Designing a minibinder against a clan AA aspartic protease from Thermoproteota

The binding site on this clan AA aspartic protease from Thermoproteota posed a problem of mixed chemistry. A strand offered backbone hydrogen bonds, while hydrophobic side chains lay among arginines and glutamates, whose charges are costly to bury without a partner.

The target sequence, possibly one domain of the protein, was: MSRRSKLRLRYRYEMNGINGEGEQIPDIPVVYLVLESQRARARGPAVVDTGFDGGVYPNIQVVRILKGMRPEKIKNLDHPLYGLVPCEVFRVKASLLDPSSKREVPLGLVNVYTPVEPEFLADEVLIGREVLNKLRLELDGEWVVVECSHARIEE

The starting minibinder, 74 residues long, was: GVPPFYLDFEDDEEEAEKAVKEAAEAIIKQVKSPEEMLYKLEKMKLPFMKQPKLFEKLKELVESHIEKRKKKEQ

Folding the sequences together gives this model.
């Protein structure tokens, strides 16, 4: 008999638009993420990217909530297109946003890898293996299912 | 692309209005069809869940854009 409840979060894959030839781009797996700083809370979709070996890779919106925070360190990311990309690494409180209960499921502190050069910011926020490897994930082309063993519901 | 983020700068009305306008602009620029815009708008209910009045403002901006486009295409 389980000693604690498991929480299952379900996210539908997002429609990813139409390419320049009029063809549907395949739907993309996302989770909904909350990132919290002293300035603000950023809520939105993060693309599940098992090829990204960091925590969170930001877009311009996420960078805006980091203003005034001190980075933990500078670290080079090995980017598949750009080579070594120097990043300021920020420790940021993160949660998954549960679409069904509307509650936040805490993930603790995650590393946000912010490129020093803004030209390397992502258009879409990525969530990588530093976070994904702590979760049980099911990806079936229609649903992203996240199973958490120690979910806590935040007020 | 995926829907935009919502940035919640608690108790700052100016930033709240800016966040709504930015989200609307992002949706409008991200997709071409009204159907896709409405899909993206629906997905913003979750990021805006604690600010339903601001979500209604977002909805007004996106739906107003769709209506203006329809009139020009007639």
């Amino acid at each position: 008999m389980s000693r604690r409840s498991k929480l299952r979060l379900r996210y539908r894959y997002e429609m990813n638009g139409i390419n320049g030839e009029g063809e549907q781009i395949p739907d993309i797996p996302v989770v909904y993420l909350v990132l919290e700083s002293q300035r603000a809370r950023a809520r939105g979709p993060a693309v599940v990217d098992t090829g990204f070996d960091g925590g969170v890779y930001p877009n311009i919106q996420v960078v805006r909530i980091l203003k005034g925070m001190r980075p933990e360190k500078i670290k080079n990311l090995d980017h598949p297109l750009y080579g070594l990309v120097p990043c300021e690494v920020f420790r940021v409180k993160a949660s998954l946003l549960d679409p069904s209960s509307k509650r936040e499921v805490p993930l603790g502190l995650v590393n946000v890898y912010t490129p020093v050069e803004p030209e390397f910011l992502a258009d879409e926020v990525l969530i990588g293996r530093e976070v994904l490897n702590k979760l049980r994930l099911e990806l079936d082309g229609e649903w992203v299912v996240v199973e958490c063993s120690h979910a806590r519901i935040e007020e | 692309g995926v829907p935009p983020f919502y940035l919640d700068f608690e108790d700052d009305e100016e930033e709240a209005e800016k966040a709504v306008k930015e989200a609307a602009e992002a949706i409008i620029k991200q997709v071409k069809s009204p159907e896709e815009m409405l899909y993206k708008l629906e997905k913003m209910k979750l990021p805006f869940m604690k600010q339903p009045k601001l979500f209604e403002k977002l909805k007004e901006l996106v739906e107003s854009h769709i209506e203006k486009r329809k009139k020009k295409e007639q």

None of these binders was made or assayed, and all structures and binding effects were computed. Each step mutated the best design so far and was compared with it.

Step 1. The E15V/K40Y variant was predicted to engage the target far less strongly than the starting design did. Binder Glu15, in the first helix, had formed a salt bridge with target Arg64, and binder Lys40, in the second, had hydrogen-bonded to the backbone of target Met15. Valine cannot form that bridge, but the variant could not be placed reliably, leaving its contacts unknown.

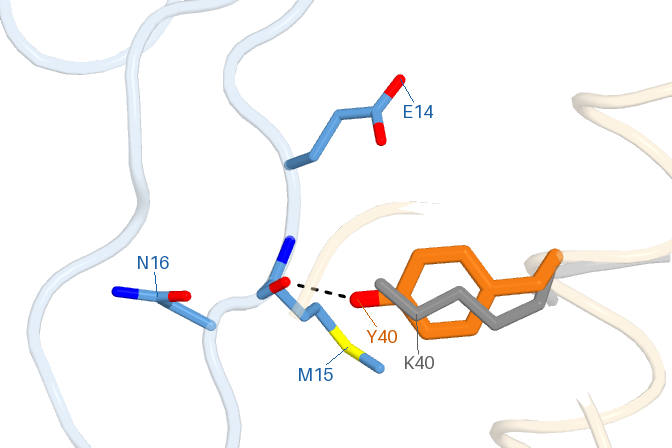
Mutation K40Y, with the old side chain in gray, the new one in orange and target Glu14, Met15 and Asn16 in blue. Throughout, dashed lines are the polar contacts of just the one model drawn; the text follows the consensus of the predictions, so the two can differ.

Step 2. Variant P3A/F5W/S33T showed a predicted gain in affinity and was carried forward. In the binder's N-terminal loop, Trp5 kept the phenylalanine's contacts, reached target Leu33 and Leu35, and hydrogen-bonded to the backbone of target Pro45. The larger indole, with its NH donor, probably suited this pocket better, although its effect was not isolated. Binder Ala3 only grazed target Glu14 and Pro45, where proline had packed, and binder Thr33 made no lasting contact.

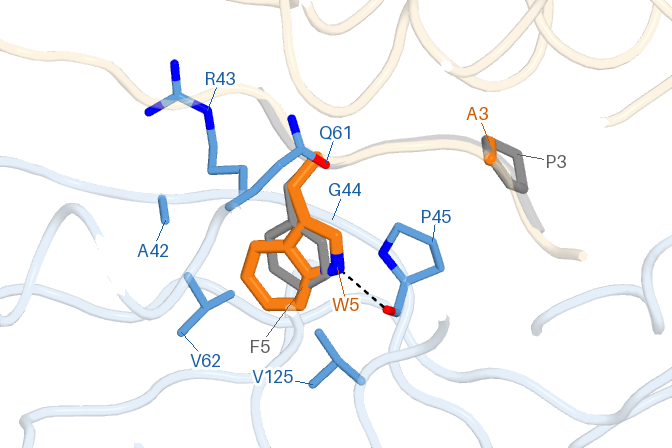
Mutations F5W and P3A with target Ala42 to Pro45, Gln61, Val62 and Val125.

Step 3. On this prediction, L46I/M49H made binding stronger, and both mutations were kept. Ile46, in the binder's second helix, still lay against target Tyr32, Leu97 and Pro99 but left Lys102. Binder His49, like the methionine, rested on target Leu97 and Lys102. A new hydrogen bond from binder Gln51 to target Arg43 may have helped; otherwise the contacts explained little.

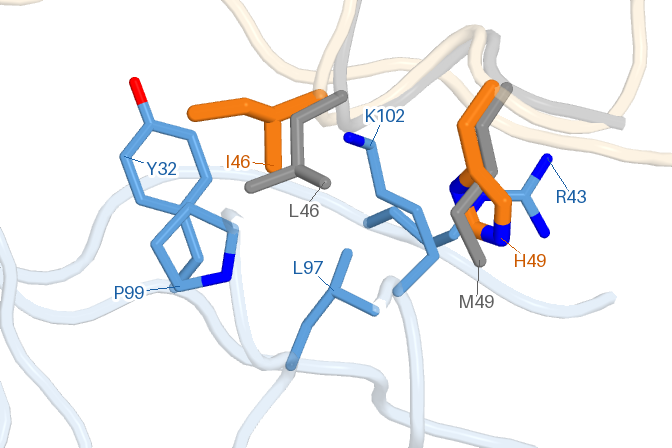
Mutations L46I and M49H with target Tyr32, Leu97, Pro99 and Lys102.

Step 4. Carrying D8P/K18I, the binder was greatly impaired in predicted binding. Asp8, in the binder's strand, had paired with the backbone of target Arg41 and formed a salt bridge with target Arg43. Proline, lacking both an amide hydrogen and a charge, did neither. This probably outweighed any relief from removing the charge of binder Lys18 near target Arg64.

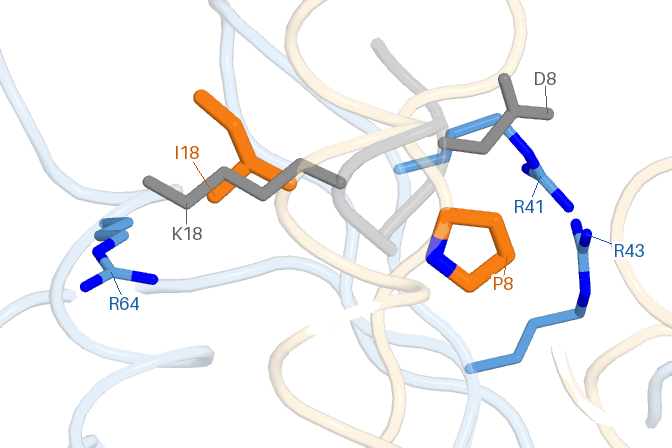
Mutations D8P and K18I with target Arg41, Arg43 and Arg64.

Step 5. The K40I/P47Y variant was modelled as binding far less strongly than the best design so far. Binder Ile40 lost the hydrogen bond to target Met15. Tyr47, in a binder loop, added packing on target Tyr32 and Gly44, but binder Gly1, Tyr6 and Phe9 all lost contacts. Replacing the rigid proline with a bulky ring may have shifted the binder.

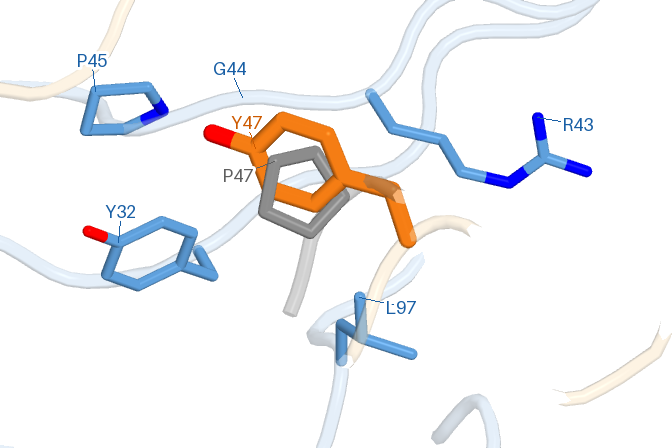
Mutation P47Y with target Tyr32, Arg43 and Gly44.

Step 6. Variant D8N/K50S gave a large loss in computed affinity. Binder Asn8 preserved the strand pairing but lost the salt bridge to target Arg43. Binder Ser50 removed a positive charge near target Arg41 and hydrogen-bonded to Arg43, while binder Gln51 ceased to. Together with step 4, this suggested that the charge of binder Asp8 mattered.

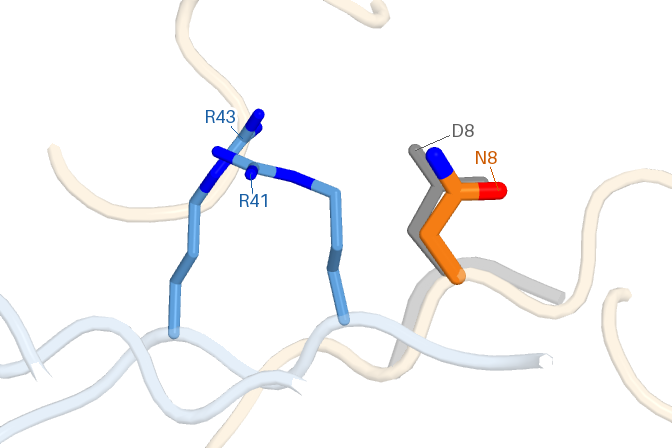
Mutation D8N with target Arg41 and Arg43.

Step 7. By prediction, A3I/Y39F/P47Y made binding much weaker. Binder Ala3 had made only glancing contacts, while binder Tyr39 and Pro47 had lain against target Met15 and Arg43, respectively. No dependable complex emerged to explain the loss, though P47Y had now appeared in two large setbacks.

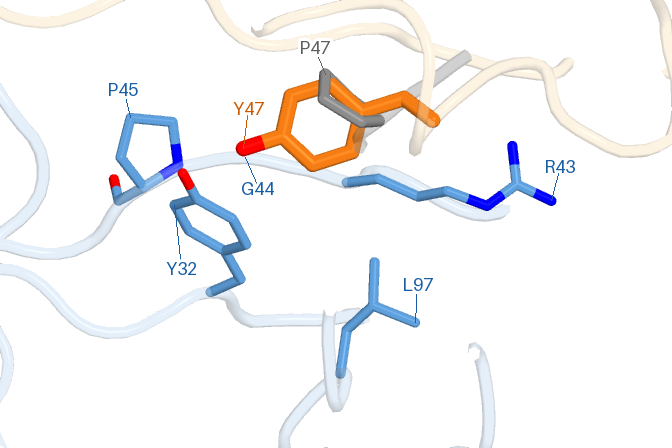
Mutation P47Y with target Tyr32, Arg43, Pro45 and Leu97.

Step 8. With L7Q/E15S, the binder was impaired in modelled binding. Leu7, in its strand, had packed against target Ala42, Gln61 and Arg64, whereas glutamine met target Ile65 instead, and binder Phe9 lost its packing. Binder Ser15 gave up the salt bridge to target Arg64. Either the hydrophobic or the ionic loss could have been responsible.

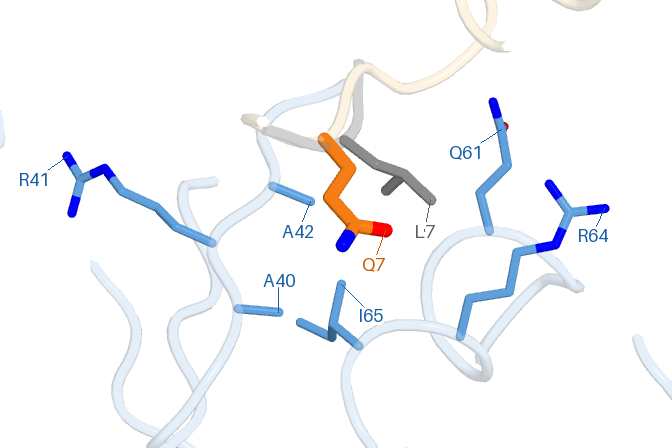
Mutation L7Q with target Ala42, Gln61, Arg64 and Ile65.

Step 9. The K43R/I46V variant was expected to engage the target less strongly than the best design so far. Arginine at binder position 43 retained the lysine's salt bridge to target Glu14, and binder Val46 touched the same residues as isoleucine. The contacts did not explain the decline, although the smaller valine may have packed less fully.

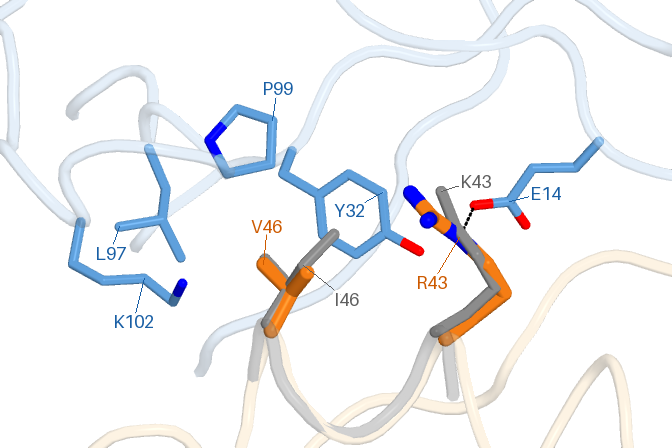
Mutations I46V and K43R with target Glu14, Tyr32, Leu97 and Pro99.

Step 10. Variant Y6Q/K43Y showed a large predicted loss in affinity. Binder Gln6 kept its backbone pairing with target Arg43 and exchanged packing for a hydrogen bond. Binder Tyr43 bonded to the backbone of target Tyr13 but could not form the salt bridge with target Glu14. Binder Asp8 also lost its bridge, and the new contacts, including a bridge from binder Lys40 to target Glu14, apparently did not compensate.

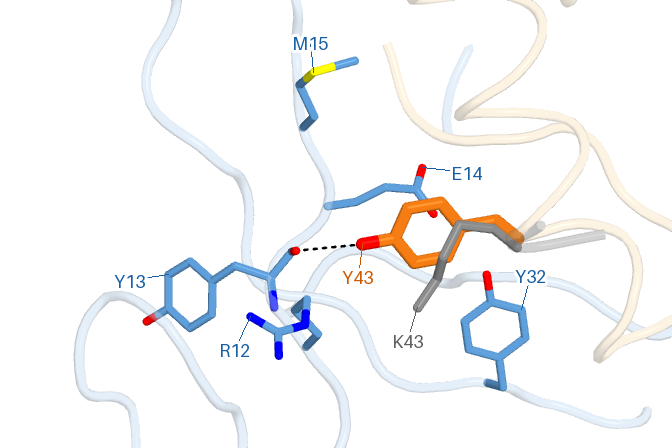
Mutation K43Y with target Tyr13, Glu14 and Met15.

Step 11. In the model, F9Q/E36M/I46F made binding much weaker. Binder Gln9 abandoned the phenylalanine's packing on target Arg39 and Ala40. Binder Met36 gained target Gly17, and binder Phe46 gained target Asp98 and Lys102, yet binder Trp5 lost its backbone hydrogen bond to target Gln61. Extra helix contacts seemed a poor exchange for losses around the strand.

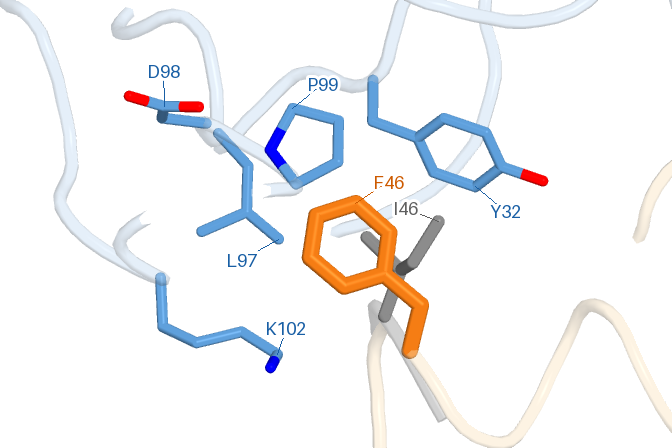
Mutation I46F with target Tyr32, Leu97, Asp98, Pro99 and Lys102.

Step 12. Carrying E36D/K45R/K50E, the binder was about unchanged in predicted binding, and the mutations were not kept. Binder Asp36 still touched target Met15, and binder Arg45 just brushed target Lys102. Binder Glu50 gained a salt bridge with target Arg43 but approached the like charge of target Glu104, while binder Glu22 lost its bridge to target Arg64. These effects may have cancelled.

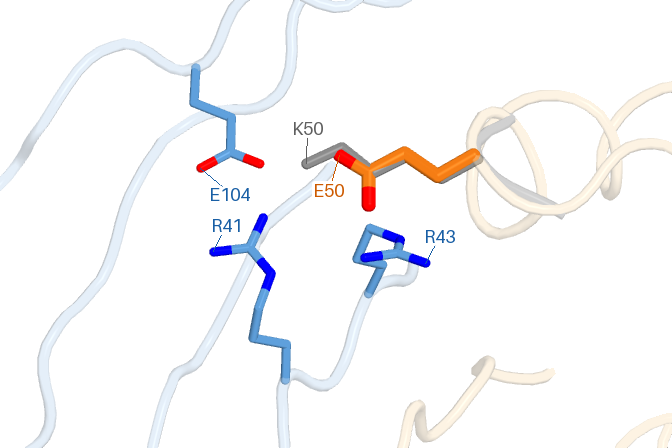
Mutation K50E with target Arg41, Arg43 and Glu104.

Step 13. The F9Y/K40E/I46F variant was predicted to bind far less strongly than the best design so far. The mutations altered two packing residues and reversed the charge of the lysine that had bonded to target Met15. The binder's placement was too uncertain to reveal a cause.

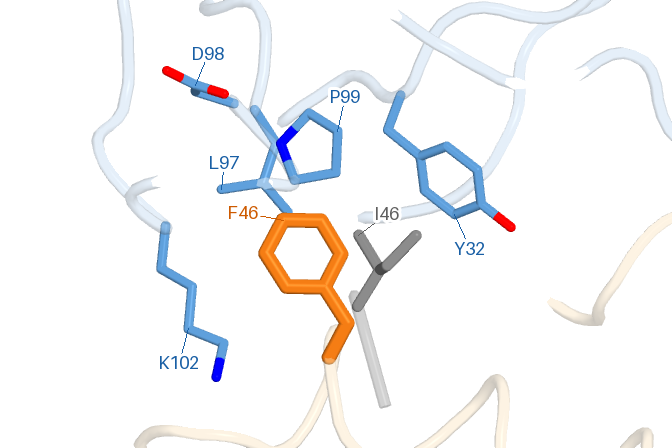
Mutation I46F with target Tyr32, Leu97 and Pro99.

Step 14. Variant E36D/Y39F gave a loss in computed affinity. In the binder's second helix, Phe39 still rested on target Met15, but the shorter Asp36 scarcely reached it. Binder Asp8 also lost its salt bridge. Since E36D had been tolerated in step 12, the missing tyrosine hydroxyl was a plausible but unproven cause.

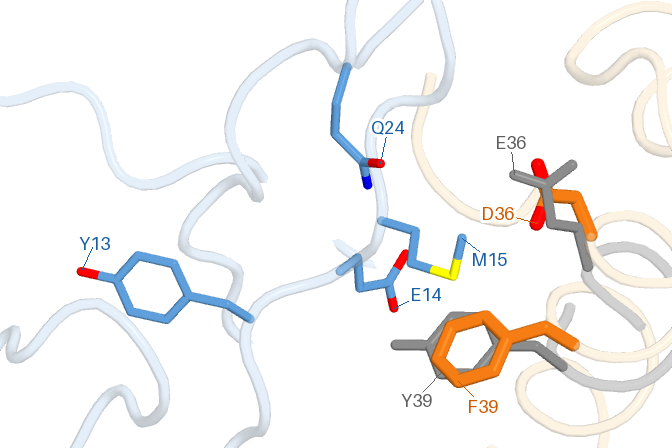
Mutations Y39F and E36D with target Tyr13, Glu14, Met15 and Gln24.

Step 15. On this prediction, A3Y/L7Q/K43F made binding weaker. Binder Tyr3 reached target Asp123, and binder Phe43 lay against target Arg12 and Glu14 without the lysine's salt bridge. As in step 8, binder Gln7 moved to target Ile65 and binder Phe9 lost its packing, suggesting that leucine helped seat this segment.

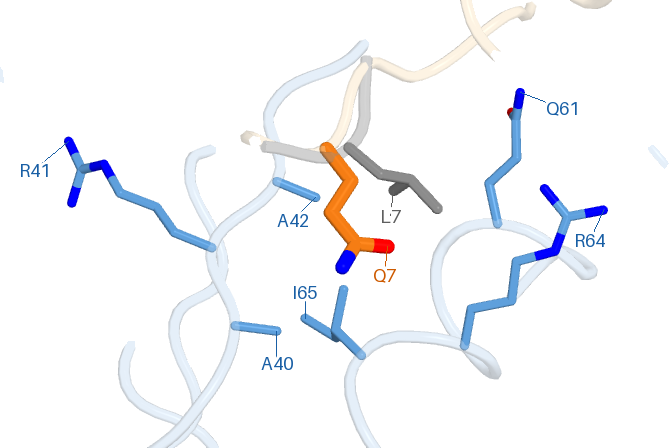
Mutation L7Q with target Ala40, Ala42, Gln61, Arg64 and Ile65.

Step 16. With E15Y/H49Q, the binder was impaired in predicted binding. Binder Tyr15 offered no persistent contact in place of the salt bridge to target Arg64, and binder Gln49 kept target Lys102 but lost Leu97. Both losses may have contributed.

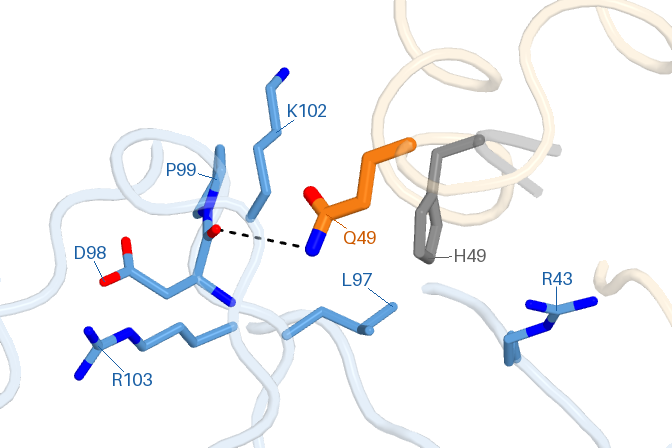
Mutation H49Q with target Leu97, Pro99 and Lys102.

Step 17. The Y6F/A26L variant was predicted to engage the target more strongly than the best design so far, and was kept. Binder Phe6 retained the backbone pairing with target Arg43, although packing on that arginine passed to binder Asp8 and binder Gln51 lost its bond to it. Leu26, in the binder's first helix, reached target Gln61, which alanine had not. This added packing may have helped, but neither mutation was tried alone.

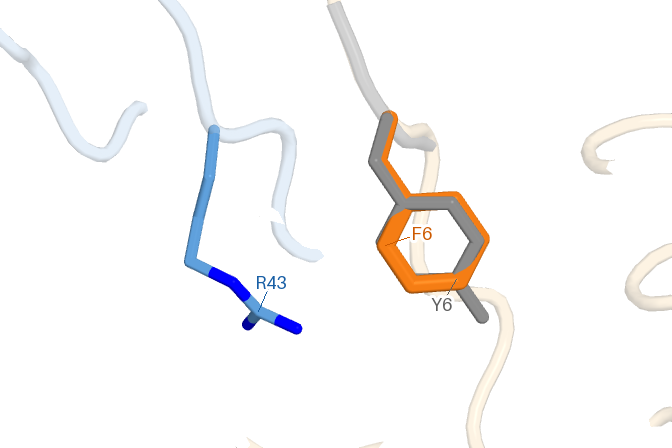
Mutation Y6F with target Arg43.

The best design overall combined steps 2, 3 and 17 as P3A/F5W/Y6F/A26L/S33T/L46I/M49H. It was predicted to bind far better than the start, with a confidently modelled interface.

Its sequence was: GVAPWFLDFEDDEEEAEKAVKEAAELIIKQVKTPEEMLYKLEKMKIPFHKQPKLFEKLKELVESHIEKRKKKEQ

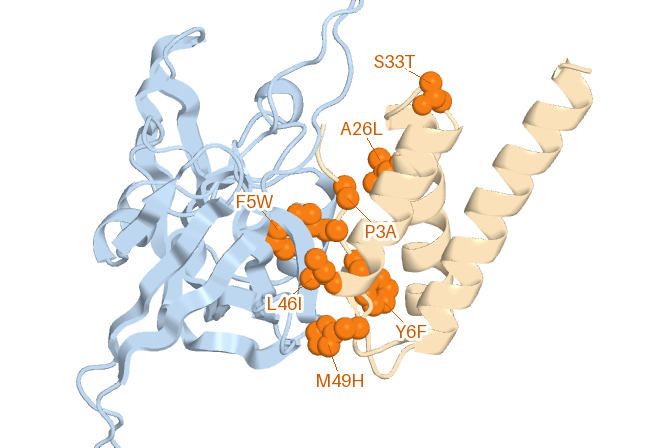
The final complex, with the target in pale blue, the binder in pale orange and the side chains that differ from the start as orange spheres.

The predictions favored a binder strand paired with target Arg41 and Arg43. In and around that strand they favored tryptophan at position 5, an aromatic ring at 6, leucine at 7, a negative charge with a free backbone NH at 8, and phenylalanine at 9. Elsewhere on the binder, the favored design had acids at 15 and 22 facing target Arg64, leucine at 26 against target Gln61, tyrosine at 39 on target Met15, and lysine at 43 beside target Glu14. Binder Ile46 and His49 covered the patch around target Leu97.

Because mutations always came in groups, the warnings remained inferences. The predictions disfavored variants that removed the charge at binder position 8, 15 or 43, put glutamine at 7 or 9, replaced Lys40 or Pro47, or exchanged Ile46 for valine or phenylalanine.